# Editing a minibinder against a SWIM-type domain

The starting design is a 69-residue helical minibinder that rests its first and third helices against a SWIM-type domain-containing protein from Methanobacteriaceae.

Target sequence: MASRIIEGYKLYKNNDVIIEHYEPDHVIFKVKNNKNTDYYIVSMIYGYWNCDCADYQFRNQRNPGSFYCKHLQAAQFKLHDLLENKKEGNS

Starting design: HLLRAVEYHRSYAKERIIFYLLIFLRRKFRGPSDREIARALRRFRRENPYLSREVRSLLDEVIDFFANS

Along the binder's helix 1, H9, S11 and Y12 meet the target loop from G65 to Y68. Farther on, binder F19, L22 and I23 gather around target F77, while binder E15, R26 and R27 form salt bridges with target R4, D81 and E84, respectively. Helix 3 lays F65 and F66 against the patch around target Y9.

All structures and effects here come from computation, not from experiments. Each mutant is compared with the parent sequence, the best design up to that point.

## E7D, L22M and F66R

Is predicted binding impaired by E7D, L22M and F66R? Yes, severely. In the parent sequence, L22 leans on target F77 and F66 on target Y9, while E7 has no lasting partner. The mutant cannot be placed reliably. Putting a charge where an aromatic ring sat may be costly, but the edits cannot be separated.

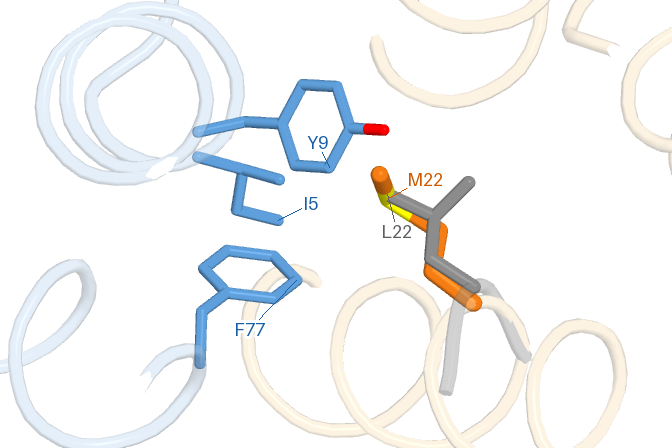
L22M beside target I5, Y9 and F77, with the old side chain gray, the new one orange and target residues blue. Each close-up shows one of several predicted models, with close polar atoms joined by dashes; some don't hold up in repeat predictions, and the text doesn't count them.

## Y12L, I23N and E47R

Assume Y12L, I23N and E47R are introduced. Is binding predicted to drop? Yes, sharply. Binder Y12 rests against target S66 and F67, but leucine here makes no steady contact, and neighboring S11 also lets go of the loop. Binder N23 keeps target H80 but loses F77, while position 47 stays off the interface. Loosening both the loop and the central patch plausibly explains the drop.

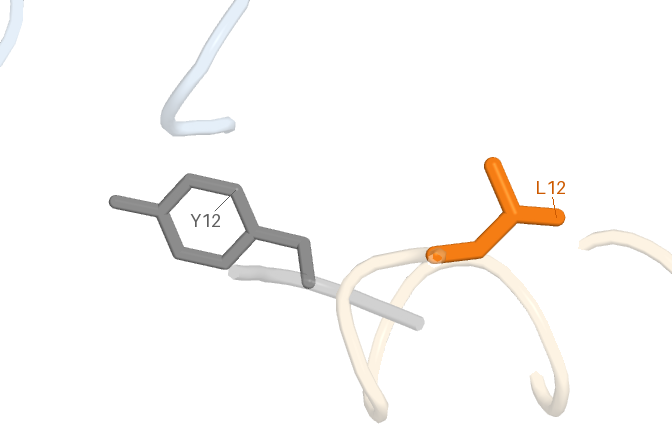
Y12L, with the old binder superimposed on the new pose.

## H9N, I18R and F65Y

Is the H9N, I18R, F65Y mutant predicted to bind more tightly than the parent sequence? No, far less tightly. Binder H9 originally hydrogen-bonds to target Y68 and the G65 backbone, I18 meets target I5, and F65 covers target I6, Y9 and K10. No dependable arrangement emerges afterward. Arginine seems a poor partner for the greasy target I5, though any of the edits could contribute.

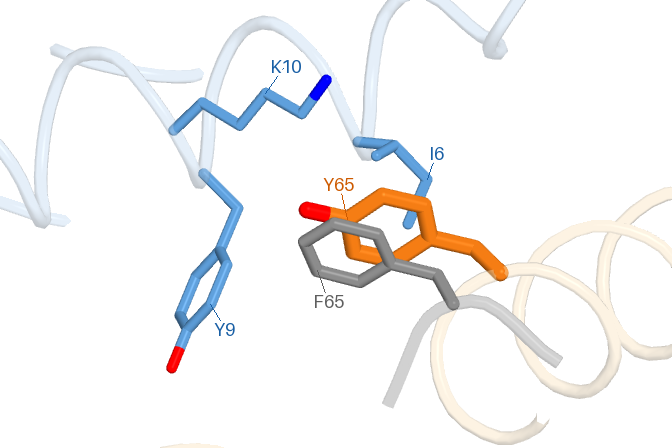
F65Y with target I6, Y9 and K10.

## H9Y, S11K, I23K and F65Q

With H9Y, S11K, I23K and F65Q, does the modelled binder hold on as well as before? No, much less well. The edits replace H9 and S11, which hydrogen-bond to the target loop, and put polar side chains where I23 met target F77 and F65 met target I6. The mutant's position is uncertain, but it probably sacrifices both hydrogen bonding and nonpolar contact.

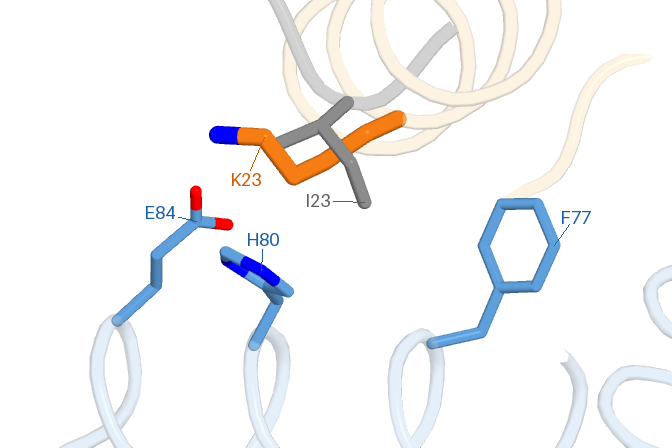
I23K near target F77, H80 and E84.

## H9I, A13G and F65Q

If H9I, A13G and F65Q go in, is the predicted complex more or less stable? Far less stable. Isoleucine cannot make the hydrogen bonds that binder H9 offered the loop, and Q65 retains target I6 but loses Y9 and K10. The binder shifts, breaking its E15 salt bridge to target R4. Position 13 has no steady contact either way, though glycine may weaken helix 1.

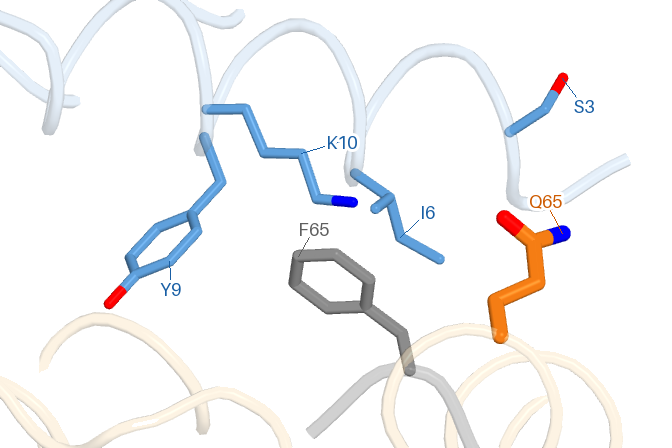
F65Q among target S3, I6, Y9 and K10.

## Y20F, L58I and F65W

Is computed binding enhanced by Y20F, L58I and F65W? No, it is greatly diminished. Binder positions 20 and 58 are marginal to the interface, and W65 still covers target I6, Y9 and K10. However, the binder moves, separating S11 from target S66 and breaking the E15 bridge to target R4. The larger ring on helix 3 may be levering helix 1 out of place.

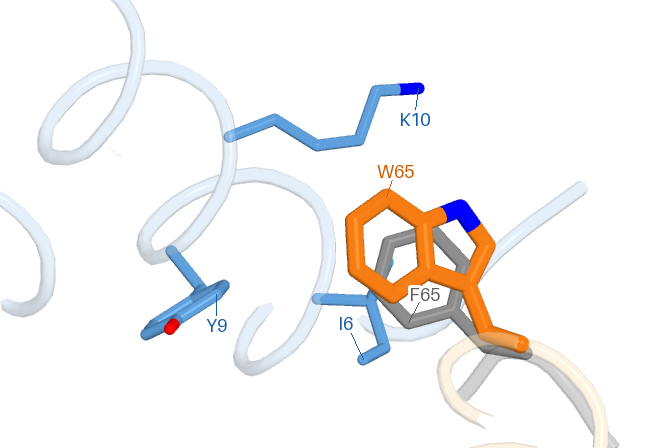
F65W against target I6, Y9 and K10.

## Y8A, H9R, Y12L and L22I

Is predicted binding impaired by Y8A, H9R, Y12L and L22I? Not at all; it's enhanced. Binder R9 trades histidine's contacts for a hydrogen bond to the target P64 backbone, and L12 nestles against target Y68 as well as S66 and F67. Binder A8 grazes target S66, which S11 releases, and I22 keeps target F77.

Y12L appeared earlier in a much poorer mutant, so its fit to the loop seems to depend on the accompanying edits. This mutant becomes the parent sequence.

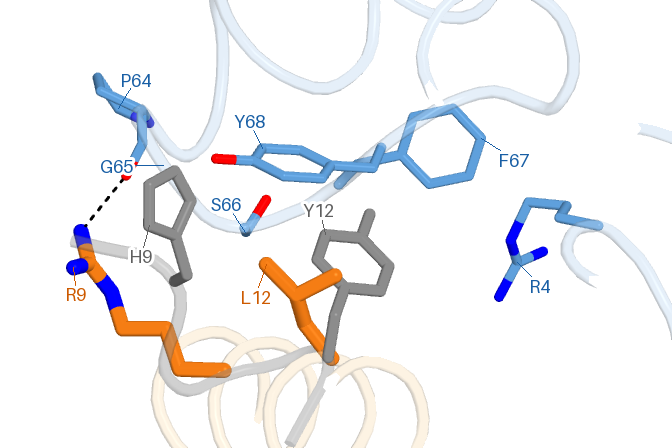
Y12L and H9R with target R4 and P64 through Y68.

## R16Q, F19I and L58V

Suppose R16Q, F19I and L58V are introduced. Is binding predicted to drop? Yes, steeply. Binder Q16 keeps the hydrogen bond to target Q76 but leaves Y68. Binder I19 touches target Q73 and F77, where phenylalanine spanned Q76, F77 and H80. On helix 3, V58 retains only a glancing contact with target I5. The binder shifts, perhaps because shortening all these side chains together removes too much support.

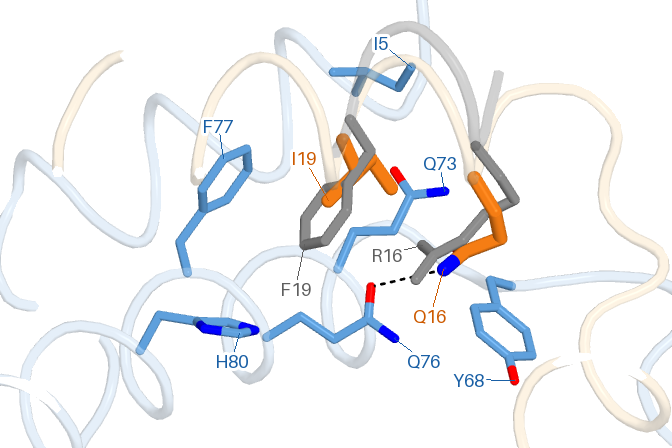
F19I and R16Q with target I5, Y68, Q73, Q76, F77 and H80.

## L12Q, R27Y and D34F

Is the L12Q, R27Y, D34F mutant expected to bind more tightly than the parent sequence? No, much less tightly. It gives up the leucine against the target loop, the R27 charge that pairs with target E84, and the helix 2 aspartate that hydrogen-bonds to target Y9. Each loss could matter, but there is no trustworthy new pose to show which does.

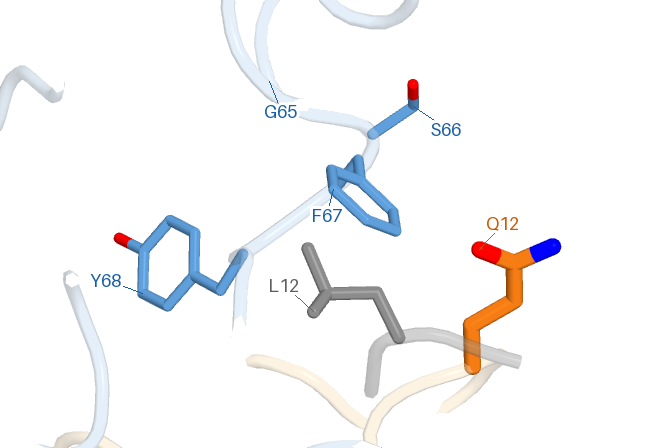
L12Q overlaid on the parent sequence's pose, beside target G65 through Y68.

## R9H, L12Y, F19R and D34S

Does a binder carrying R9H, L12Y, F19R and D34S still hold on as well? No, its predicted grip is far weaker. No clear binding mode appears. Binder positions 9 and 12 return to residues that met the loop in the starting design. Suspicion therefore falls more on F19R, which brings charge to target F77, and on D34S, which shortens the partner of target Y9.

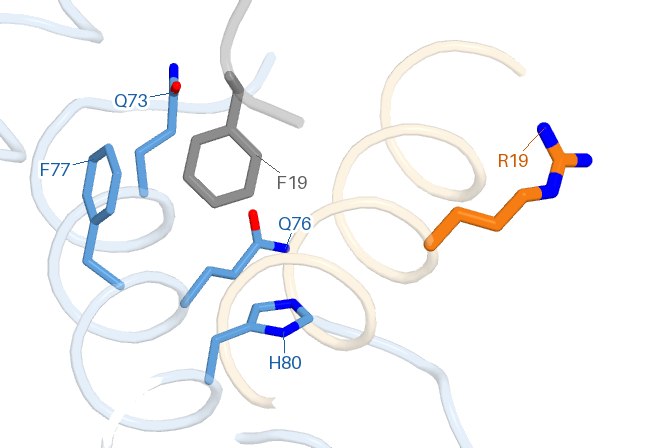
F19R overlaid on the parent sequence's pose, with target Q73, Q76, F77 and H80.

## I18L, F19H and D34W

Would I18L, F19H and D34W make the modelled complex more or less stable? Much less stable. Binder L18 reshapes the side chain that met target I5, H19 offers target F77 a more polar ring, and W34 replaces the carboxylate bonded to target Y9 with bulk. The mutant finds no convincing seat, so these remain possible causes only.

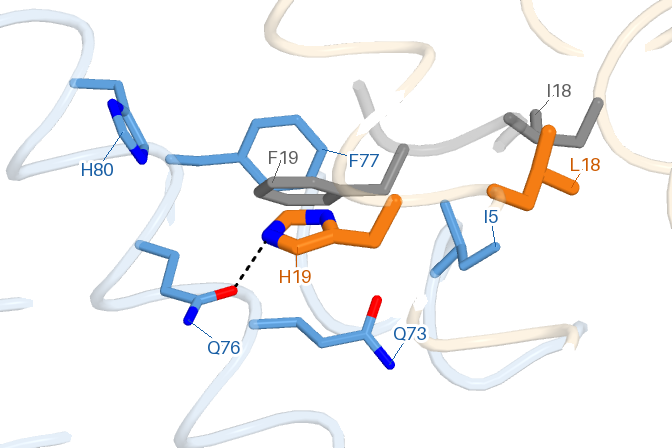
F19H and I18L with target I5, Q73, Q76, F77 and H80.

## A8Y, R9H and F19R

Is predicted binding enhanced by A8Y, R9H and F19R? No, it falls a long way. Binder R19 hydrogen-bonds to target Q73 and Q76 and still touches F77, though no longer H80. Yet the binder shifts: Y8 and H9 sit free of the loop, R16 loses target Y68 and Q76, and R30 loses its salt bridge to target E88. The new hydrogen bonds apparently cannot repay those losses.

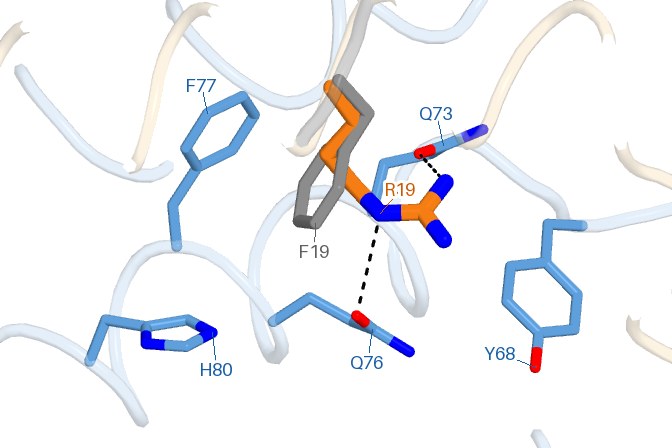
F19R among target Y68, Q73, Q76, F77 and H80.

## R16Q, F19I and I23N

Is computed binding impaired by R16Q, F19I and I23N? No, it improves. Binder Q16 preserves arginine's contacts with target Y68 and Q76, while I19 leaves target Q76 and H80 to fit among I5, Q73 and F77. Binder N23 stays against target F77 and H80 and adds a backbone hydrogen bond to H80.

R16Q and F19I fared badly alongside L58V, so the third edit matters, whether through gaining N23, keeping L58 or both. This mutant is the new parent sequence.

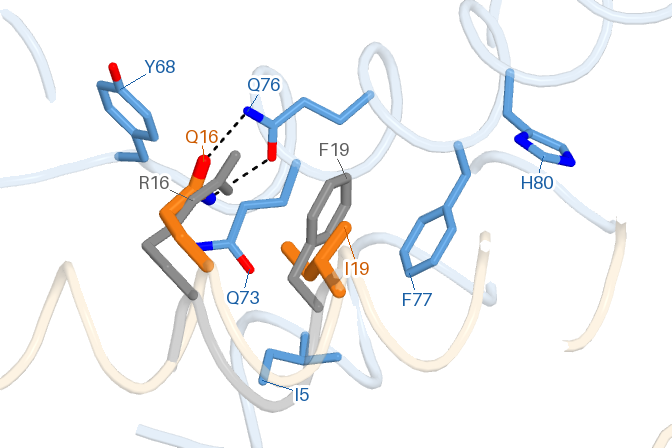
F19I and R16Q beside target I5, Y68, Q73, Q76, F77 and H80.

## F24E, L58V and F66L

Assume F24E, L58V and F66L are made. Is binding predicted to drop? No, it stays about level. Binder V58 still meets target M1 and A2, L66 still meets target Y9, and position 24 remains off the interface. Binder D34 also gains a salt bridge to target K13. Smaller nonpolar residues seem adequate at binder positions 58 and 66 in this setting, but the edits are not carried forward.

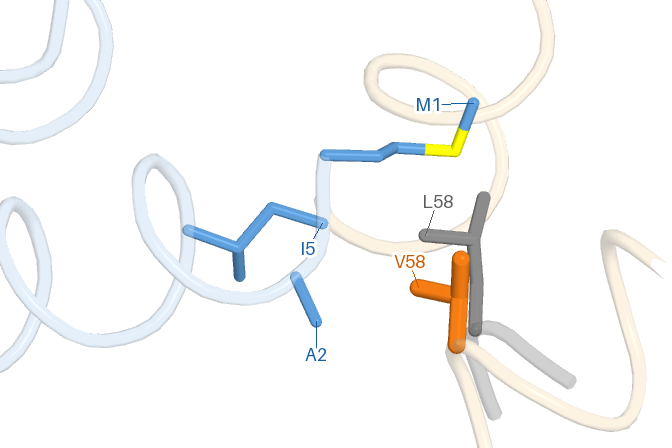
L58V near target M1, A2 and I5.

## E15F, I19Y and R27M

Does the E15F, I19Y, R27M mutant bind more tightly than the parent sequence? No, it is predicted to bind far less tightly. Phenylalanine cannot reproduce binder E15's salt bridge to target R4 or its hydrogen bond to target Q73. Binder Y19 may crowd the space between target I5 and F77, and M27 removes a positive charge beside target E84. Where the mutant sits is unresolved.

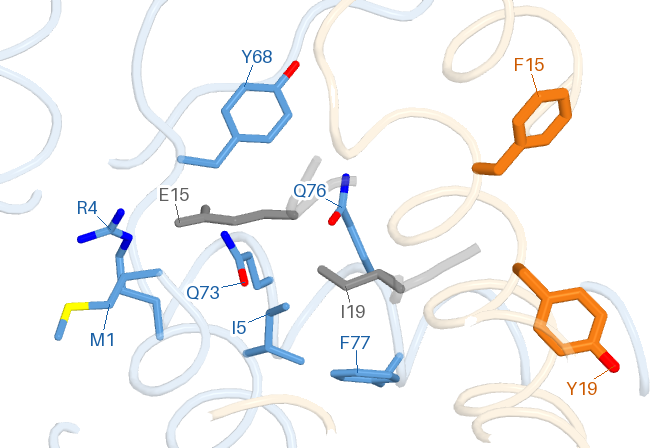
I19Y and E15F overlaid on the parent sequence's pose, with target residues including R4, I5, Q73 and F77.

## A8Y, S11D and D34I

With A8Y, S11D and D34I, is the binder expected to hold on as well as before? No, far less well. Binder I34 only brushes target Y9, losing aspartate's hydrogen bond. At the loop, binder Y8 finds no lasting partner and D11 skims target G65, while R9 loses target P64 and both R9 and L12 lose target S66. Added bulk or charge may be disturbing the fit there.

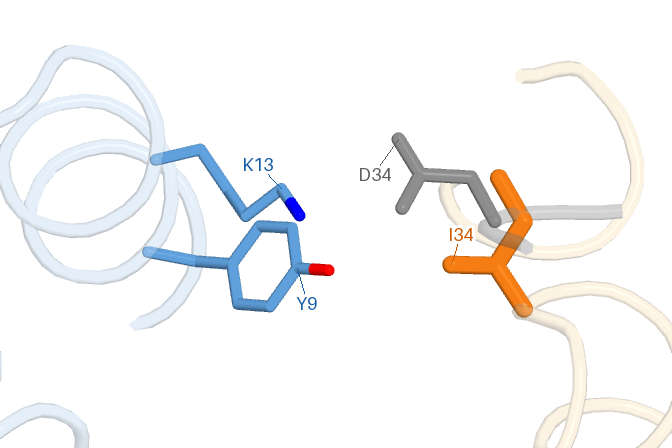
D34I beside target Y9 and K13.

## I19W, N23T and I37L

If I19W, N23T and I37L go in, is the computed complex more or less stable? Far less stable. Binder W19 spreads across target I5, Q76, F77 and H80, T23 lacks the backbone hydrogen bond to target H80, and L37 loses a faint contact with target Y9. The binder shifts, and R9 and L12 give up loop contacts. Tryptophan may gain local contact at the expense of the whole helix's alignment.

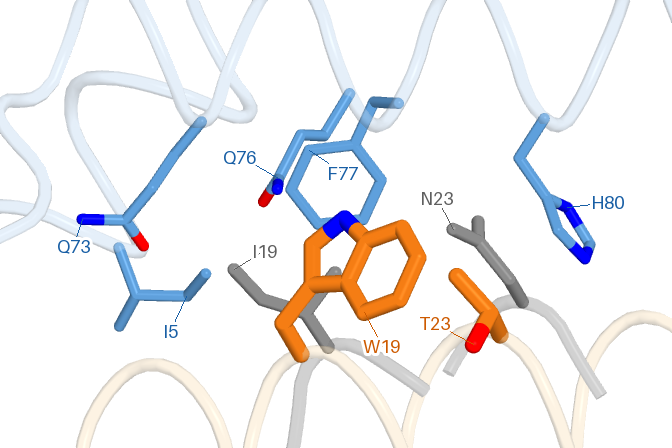
I19W and N23T with target I5, Q73, Q76, F77 and H80.

## L3P, F29Y and P32A

Is predicted binding enhanced by L3P, F29Y and P32A? Yes, it is. All three lie in binder loops and make no steady contact with the target before or after. Elsewhere, binder R26 loses a hydrogen bond to the target F77 backbone, so the contacts do not explain the gain. Adding and removing prolines may alter the binder's own shape or flexibility. These edits are kept.

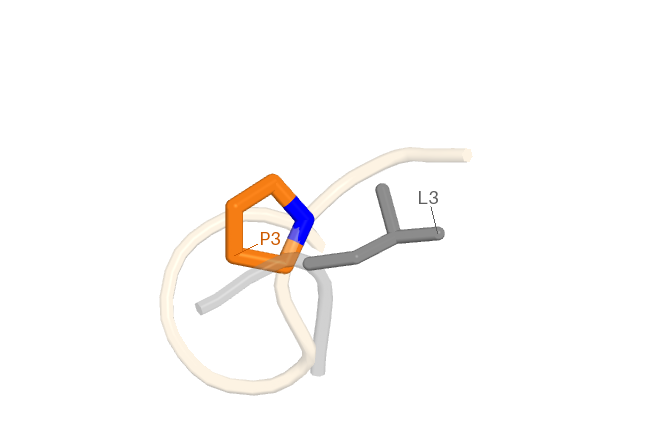
The binder's L3P edit in close-up.

## The resulting design

That last mutant is the best overall, with far better predicted binding than the start. It carries L3P, Y8A, H9R, Y12L, R16Q, F19I, L22I, I23N, F29Y and P32A.

Final sequence: HLPRAVEARRSLAKEQIIIYLINFLRRKYRGASDREIARALRRFRRENPYLSREVRSLLDEVIDFFANS

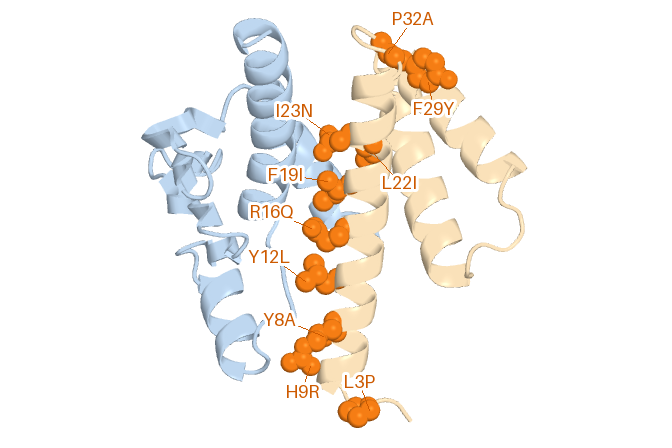
The final complex, with the target pale blue, the binder pale orange and side chains that differ from the start as orange spheres.

## What this target wants from a binder

The predictions favor a helix 1 that stays seated along its whole length, although grouped edits leave each residue's role an inference. At the target's P64 to Y68 loop, they favor a small residue at binder position 8, a long hydrogen-bond donor at 9 and leucine at 12. Loop contacts are lost repeatedly in poorer mutants.

In the middle, moderately sized nonpolar residues at binder positions 18, 19 and 22 cover target I5 and F77. Polar partners surround them: binder E15 for target R4 and Q73, Q16 for target Q76, N23 for target H80, and D34 for target Y9. Binder arginines 26, 27 and 30 match the acidic run of target D81, E84 and E88. On helix 3, the predictions favor phenylalanine at 65, while 58 and 66 can accept smaller nonpolar residues in some settings.

They disfavor mutants with charged, polar or oversized residues at binder positions 19 and 65, arginine at 18 or 66, or no acid at 15 or 34. Combinations matter throughout, since Y12L, R16Q, F19I and I23N each appear in both an improved design and a much poorer one.